Substitutions in a minibinder against an Algiphilus ATP-dependent zinc protease

Target, an ATP-dependent zinc protease from Algiphilus (possibly a single domain): MLCLRRPGGRNRMDQDFKAPVAPVDSILRVGWREWARLPDILHKPVRAKMDTGARTSALAATHIRLRDDQVYFRAVGQGHESHAPLHDERWVTDAGGHRELRPVILTTLEVGGYRAAVEVSLTGRRGLRYRLLVGRSSMAGHFCVDPQASYLLSDS

Starting minibinder, 73 residues: PGELDIDDMTPEQRERLKEILAGFMKAKREGNEEEMARYRAQYLKLMGIDPSKMTPEEVNDLMEFYYIDYFEQ

In silico complex, binder last:
Amino acid sequence: MLCLRRPGGRNRMDQDFKAPVAPVDSILRVGWREWARLPDILHKPVRAKMDTGARTSALAATHIRLRDDQVYFRAVGQGHESHAPLHDERWVTDAGGHRELRPVILTTLEVGGYRAAVEVSLTGRRGLRYRLLVGRSSMAGHFCVDPQASYLLSDS
Amino acid sequence: PGELDIDDMTPEQRERLKEILAGFMKAKREGNEEEMARYRAQYLKLMGIDPSKMTPEEVNDLMEFYYIDYFEQ
Repeated sequence: MLCLRRPGGRNRMDQDFKAPVAPVDSILRVGWREWARLPDILHKPVRAKMDTGARTSALAATHIRLRDDQVYFRAVGQGHESHAPLHDERWVTDAGGHRELRPVILTTLEVGGYRAAVEVSLTGRRGLRYRLLVGRSSMAGHFCVDPQASYLLSDS
Repeated sequence: PGELDIDDMTPEQRERLKEILAGFMKAKREGNEEEMARYRAQYLKLMGIDPSKMTPEEVNDLMEFYYIDYFEQ
């Protein structure tokens, strides 16, 4: 899509920064929690909170370290070390207002039949009820969250 | 995945979970591997997890993760 900008054009520039709106009928309805897979870094599925209050998805991990442009970590409950290229480092503010600088990886997310590359921050923060939080950057244009539902896309 | 989610537990199941997690962490601090194994088995039974699907290390990670959620801020 090309957006032509002209000096003196009265209304042509007002909305040129807006991306095309994804079709609403292609959006999957999910519960506030779902089973998810991260097949490139985890051997087992993980319960995920579909977290509209978070911008960036988060994965609970220990032994997080950076070496040679790789992030090494142990995702909780997986029984193995994983690694992925460092995609970014990002300040993330948690619900308690504490800021943490987190490594961010790009990895495949699977929820039901939906599969896409998404950004996931890695956090050593304790006290997370759900080991994976799927944030707005992973959901935008693809999911809508039903706060009364759970596990809508799982075989149970 | 038919495993029990902590958010779906009855009050009685939550109290049992707390006892199991606390007992496990005590056993771990004491280096008591036999007691740790007992609490792992109780955890798996409470959660409805098939023991053949998880290693002891994986279960330890989960129990520690949820202990922190219940007992630390």

The site on the target was rich in arginine. The binder's N-terminal loop lay against target R33, R47, R129 and Y130, while its third helix ran along target R74 to G79 and the loop from R125 to R131.

All structures and binding changes were computed, not measured. Each mutant was made from, and compared with, the best design up to that point, called the parent sequence.

The first mutant changed K to S at position 53 and M to Y at position 54, in the loop before helix 3. K53 had only grazed target K44, and M54 target G77. The predicted effect on binding was strongly favorable, and this became the parent sequence. S53 made a backbone hydrogen bond to target K44, and Y54 rested against the same lysine. Removing a positive charge near K44 and adding an aromatic ring may both have helped.

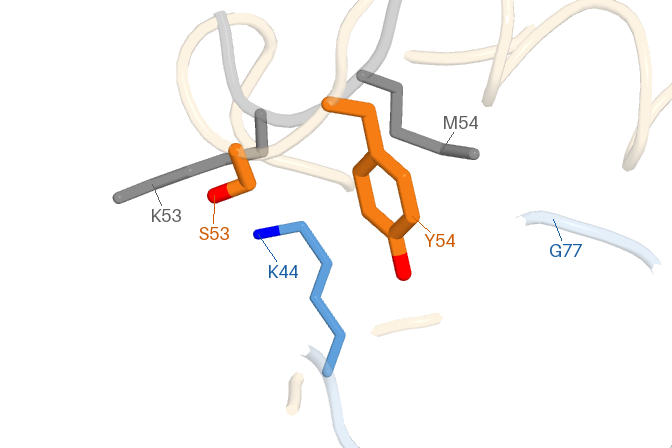
K to S at 53 and M to Y at 54, with old side chains gray, new ones orange, and target K44 and G77 blue. Each close-up shows one of several predicted models, with close polar atoms joined by dashes; only those that persist from model to model count as bonds in the text.

D to S at position 5 was paired with Y to M at position 66. D5 had formed salt bridges with target R33 and R47 and a hydrogen bond to target Y130, while Y66 had skimmed target R129 and R131. Incorporating the pair was predicted to reduce affinity sharply, and it was dropped. S5 kept only a contact with R47, and M66 had no stable partner. Losing the carboxylate between the arginines was the likelier cause, though it was not tested alone.

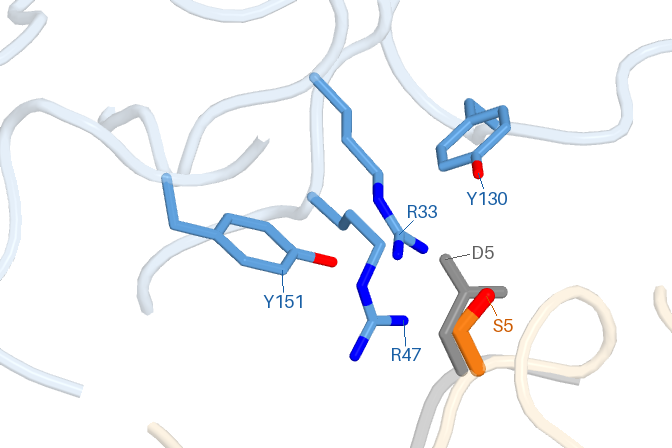
D to S at 5, with target R33, R47, Y130 and Y151.

D to Q at position 5 came with E to Y at position 58. D5 had bridged target R33 and R47, and E58, in helix 3, had hydrogen-bonded to target H43 and lain against target G77 and Q78. The prediction was a large regression from the parent sequence, which was retained. The mutant could not be placed reliably, so its contacts were unknown. Removing acids from a basic site was a plausible cause.

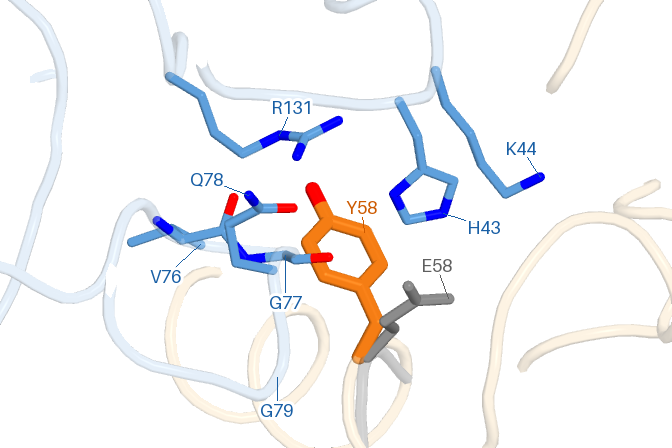
E to Y at 58, overlaid on the parent's pose, with target H43, K44 and V76 to G79.

In the N-terminal loop, E to Y at position 3 accompanied L to D at position 4. E3 had leaned on target W35 and made a backbone hydrogen bond to target R47, which L4 scarcely reached. Against the parent sequence, this mutant was expected to bind far more weakly and was set aside. D4 gained a salt bridge with R47, but Y3 held no lasting contact, and binder P1 left target W35 and P45. The new ion pair apparently could not make up for the loosened terminus.

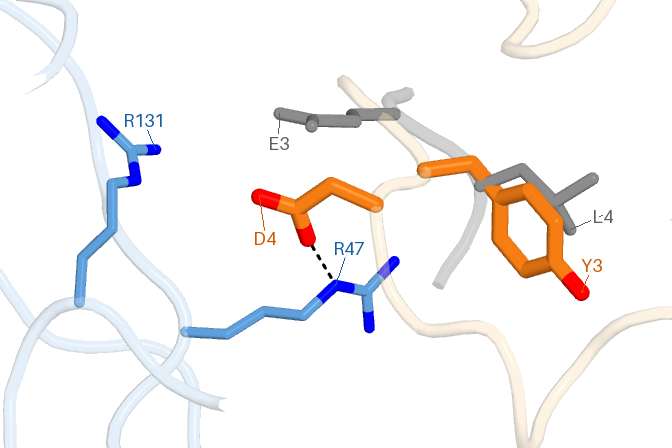
E to Y at 3 and L to D at 4, with the parent overlaid on the new pose, near target R47 and R131.

D to P at position 7 was combined with F to H at position 65. D7 had hydrogen-bonded to target Y130, and F65, in helix 3, had nestled among target A60, V76, R129, Y130 and R131. The computed effect was strongly unfavorable, and neither was kept. No dependable pose emerged. Proline may have distorted the loop, or histidine may have been too polar for the pocket.

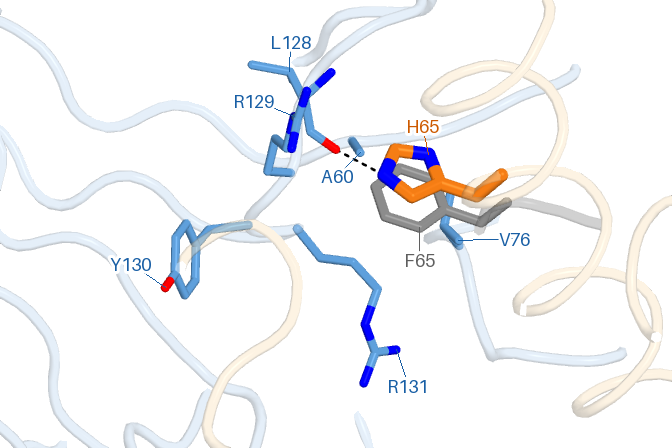
F to H at 65, with target A60, V76 and L128 to R131.

E to F at position 3 was joined by E to D at position 57. E3 had touched target W35 and R47, and E57, in helix 3, had brushed target G79. These substitutions were predicted to lower affinity and were discarded. Both new residues kept the old contacts, but binder D69 lost its hold on target G127 and the R129 backbone. The local contacts did not explain the decline.

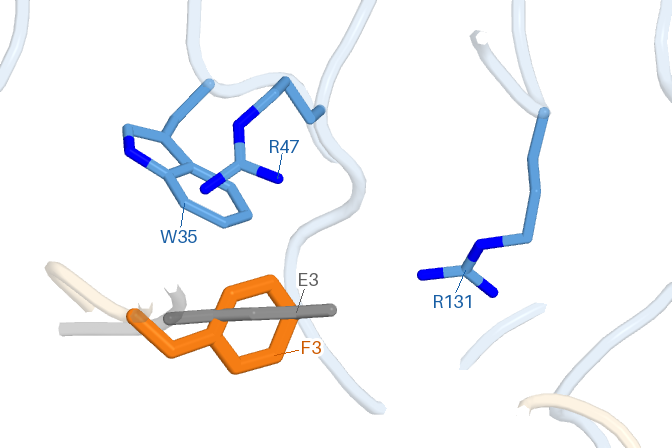
E to F at 3, with target W35, R47 and R131.

D to V at position 7 and F to M at position 65 replaced the hydrogen-bonding partner of target Y130 and the ring beside target A60 and V76. The modelled result fell far below the parent sequence, which stood. V7 touched Y130 without the hydrogen bond, and M65 reached only target V76 and R131. A flexible methionine probably filled the pocket less well, although either substitution could have contributed.

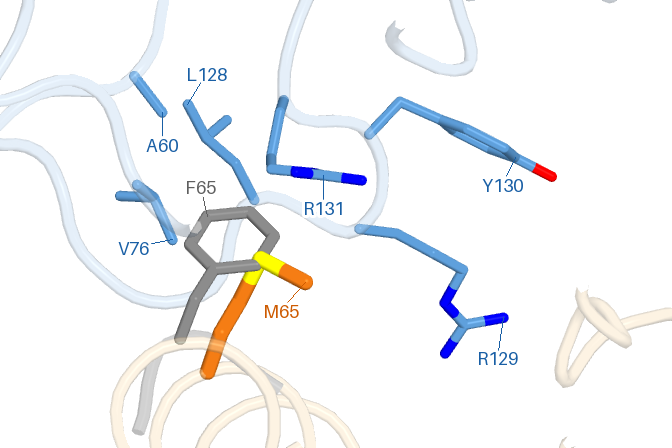
F to M at 65, with target A60, V76 and L128 to R131.

E to F at position 3 returned with P to D at position 56. E3 had met target W35 and R47, whereas P56, in helix 3, had no regular partner. The mutant was predicted to bind more weakly than the parent sequence and was not kept. F3 preserved the contacts of E3, D56 stayed free, and binder E57 settled against target G79. None of this accounted for the loss.

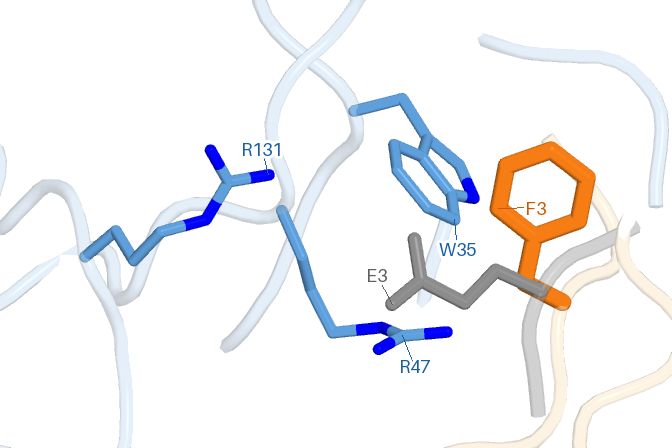
E to F at 3, beside target W35, R47 and R131.

E to W at position 3, beside target W35 and R47, was paired with E to D at position 72, where E72 had formed a salt bridge with target R126. The predicted effect was about neutral, so the parent sequence stayed. W3 kept the old contacts, and binder P1 gained a backbone hydrogen bond to W35, while D72 lost the salt bridge. Gains and losses may have cancelled.

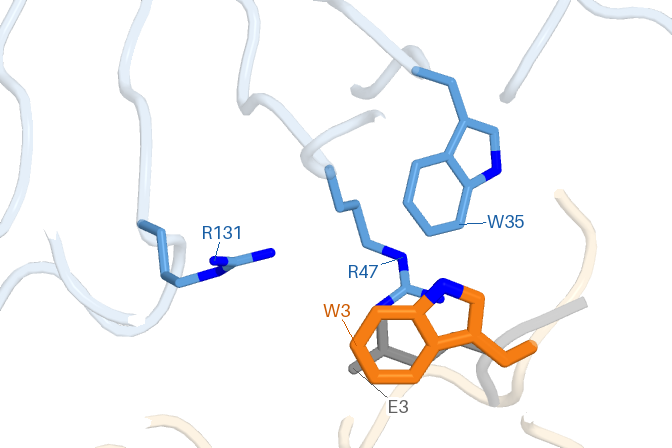
E to W at 3, with target W35, R47 and R131.

L to V at position 62 and F to L at position 65 altered neighboring turns of helix 3. L62 had rested on target G77 and R131, next to F65 in its pocket. Together they were expected to cut affinity severely and were rejected. The binder's placement was too uncertain to assign contacts. The smaller side chains may have left this face underfilled.

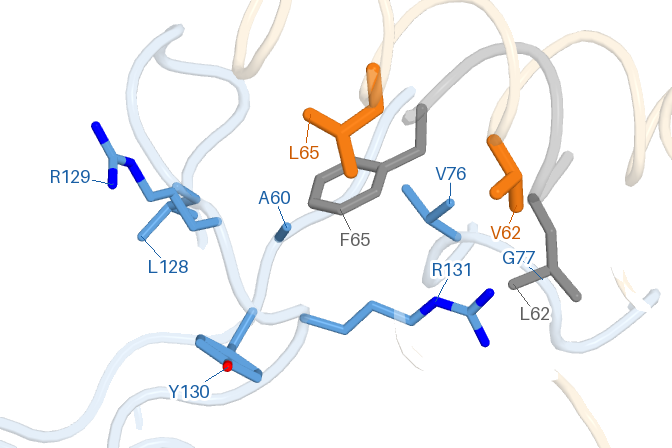
L to V at 62 and F to L at 65, with target A60, V76, G77 and R131.

E to F at position 3 was then made alone, replacing the glutamate against target W35 and R47. It was a predicted step down from the parent sequence and was dropped. F3 held the same contacts, while binder D69 again lost target G127 and the R129 backbone. This substitution could thus explain the declines of the earlier pairs containing it, but the mechanism was unclear, since the D69 contacts survived in one of them.

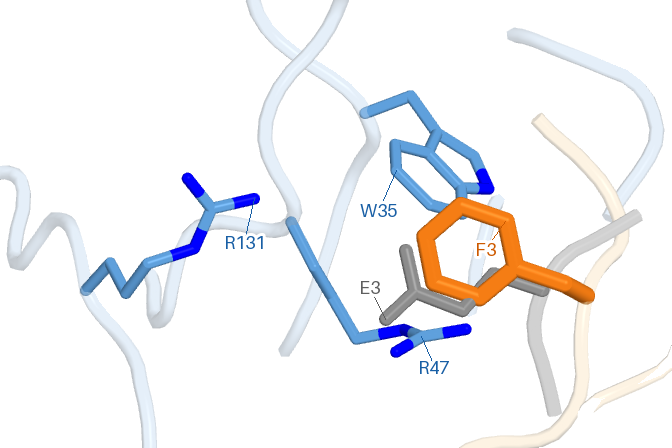
E to F at 3, near target W35, R47 and R131.

F to D at position 65 put an acid in place of the ring lying among target A60, V76 and R129 to R131. The mutant was computed to bind far more weakly than the parent sequence, which remained. D65 formed salt bridges with target R126 and R131 but lost A60, R129 and Y130, and binder L62 came away from R131. Even among arginines, nonpolar bulk seemed to matter more here than charge.

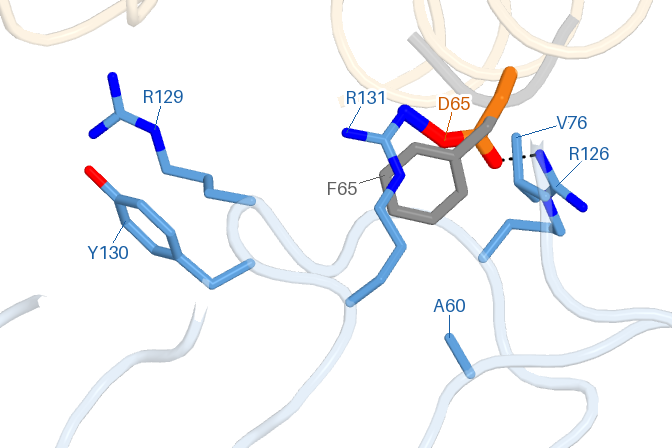
F to D at 65, with target A60, V76, R126 and R131.

In helix 3, D to E at position 61 came with Y to F at position 70. D61 had paired with target R74, touched target G77 and hydrogen-bonded to the target's G79 backbone, while Y70 had lain against target R129. The predicted effect was favorable, and both entered the parent sequence. E61 kept the salt bridge and bonded to the backbone of target G77, Q78 and G79, while F70 left the interface. The longer acid probably reached the loop's amide groups better, though its effect was not isolated.

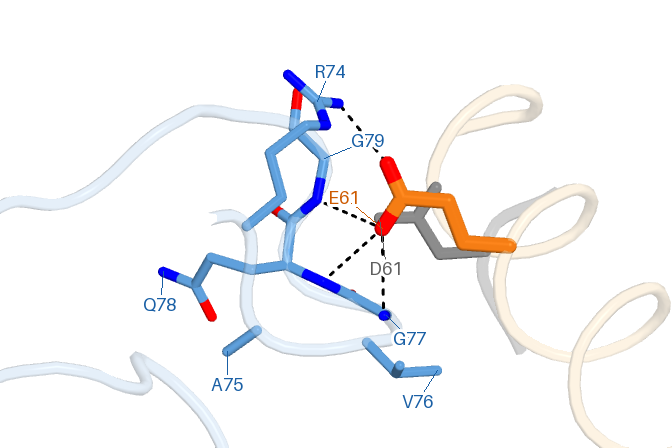
D to E at 61, with target R74 to G79.

I to Q at position 6 replaced a loop residue lying against target R129. Incorporating it was predicted to reduce affinity, and it was not adopted. Q6 still touched R129, but binder D69 no longer packed there. Isoleucine may have better suited the arginine's aliphatic stem or the shape of the binder's loop.

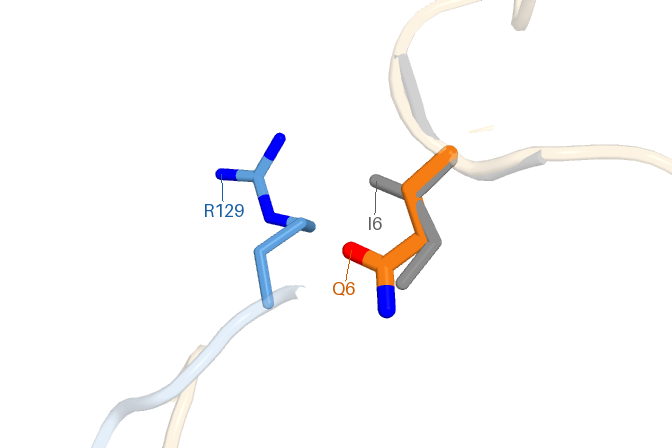
I to Q at 6, with target R129.

I to E at position 6 was combined with Y to T at position 54. I6 had rested on target R129, and Y54 on target K44. The prediction was a steep regression, leaving the parent sequence unchanged. E6 formed a salt bridge with R129 as binder D69 lost its own, and T54 hardly reached K44. The mutant seemed to have traded one ion pair for another while giving up packing.

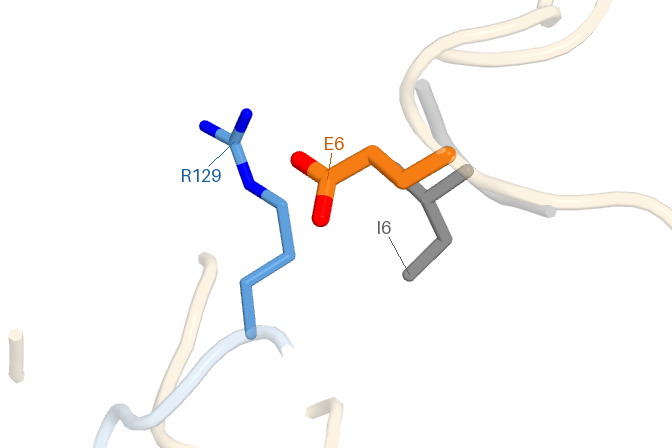
I to E at 6, with target R129.

D to S at position 69, late in helix 3, replaced an acid that had touched target R129 and formed a salt bridge with it. The mutant was predicted to bind more tightly and became the parent sequence. S69 hydrogen-bonded to the backbone of target L128. Binder E64 and F65 gained contacts with target R125, and binder D7 with target W32. The small hydroxyl side chain may have let the helix seat better against this loop.

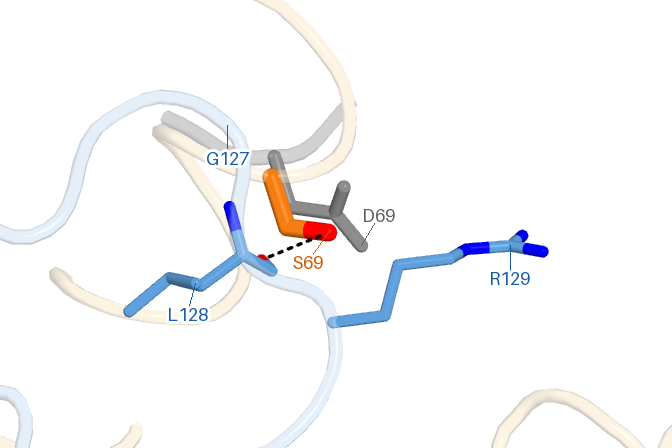
D to S at 69, with target G127, L128 and R129.

N to K at position 32 accompanied L to Q at position 62. Binder N32, in a loop, had no persistent contact, while L62 had pressed against target G77 and R131. The computed effect was strongly unfavorable, and both were dropped. Neither new residue engaged the target, and binder E57 lost a salt bridge with target R74. Loss of the leucine's nonpolar packing was the more probable cause.

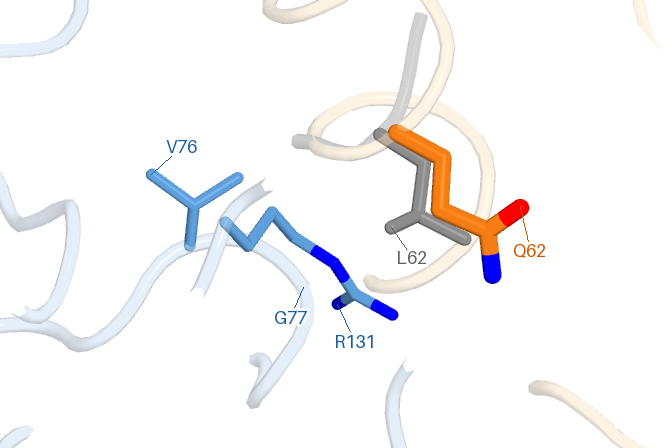
L to Q at 62, with target V76, G77 and R131.

E to Q at position 64 was paired with F to Q at position 65. E64 had formed a salt bridge with target R125, and F65 had contacted target A60, V76, R125 and L128 to R131. The pair was expected to reduce affinity greatly and was discarded. Q64 lost its partner, and Q65 touched only target V76, G127 and the L128 backbone, where it gained a hydrogen bond as binder S69 lost one. The amides apparently could not replace the charge and the ring.

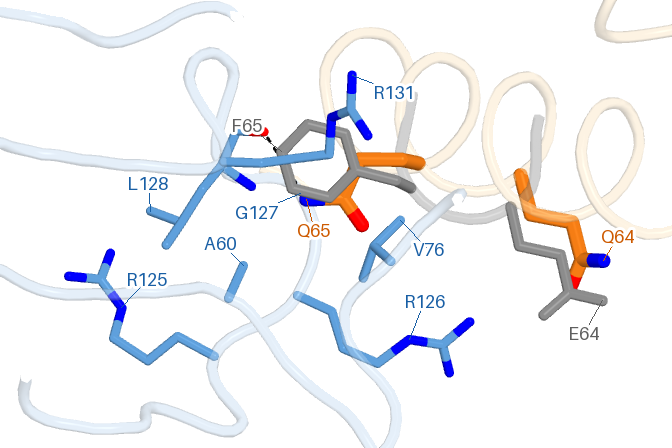
E to Q at 64 and F to Q at 65, with target V76, R125, G127 and L128.

The best design carried S53, Y54, E61, S69 and F70. It had a confidently modelled interface and was predicted to bind far better than the starting minibinder.

Final sequence: PGELDIDDMTPEQRERLKEILAGFMKAKREGNEEEMARYRAQYLKLMGIDPSSYTPEEVNELMEFYYISFFEQ

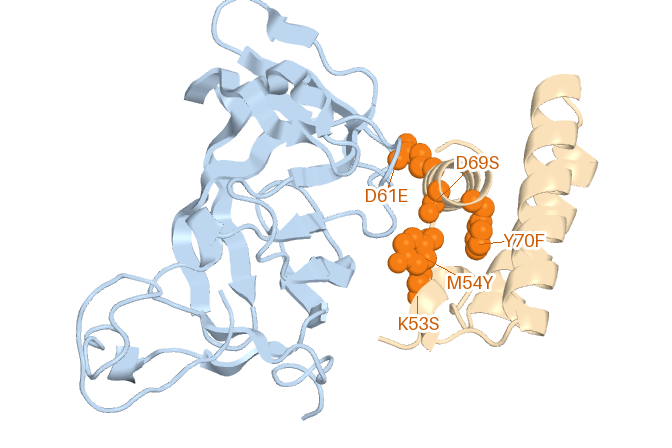
The final complex, with the target pale blue, the binder pale orange and side chains that differ from the start as orange spheres.

The predictions favored a nonpolar center on helix 3, with binder F65 against target A60, V76 and the R125 to R131 loop, and binder L62 against target G77 and R131. Around it, they favored acids on the binder: D5 between target R33 and R47, E61 at target R74 and the G77 to G79 backbone, and perhaps D7 at target Y130 and E64 at target R125. They also preferred a small hydroxyl at position 69, the S53 and Y54 pair at target K44, isoleucine over glutamine at position 6, and glutamate over phenylalanine at position 3. Only positions 3, 6, 65 and 69 were changed alone, so the other preferences were less certain.

The predictions argued against smaller or polar residues at positions 62 and 65 and against neutralizing D5. They also argued against adding acids merely because the target is basic, since new salt bridges at positions 4, 6 and 65 all came with lost packing and much weaker predicted binding.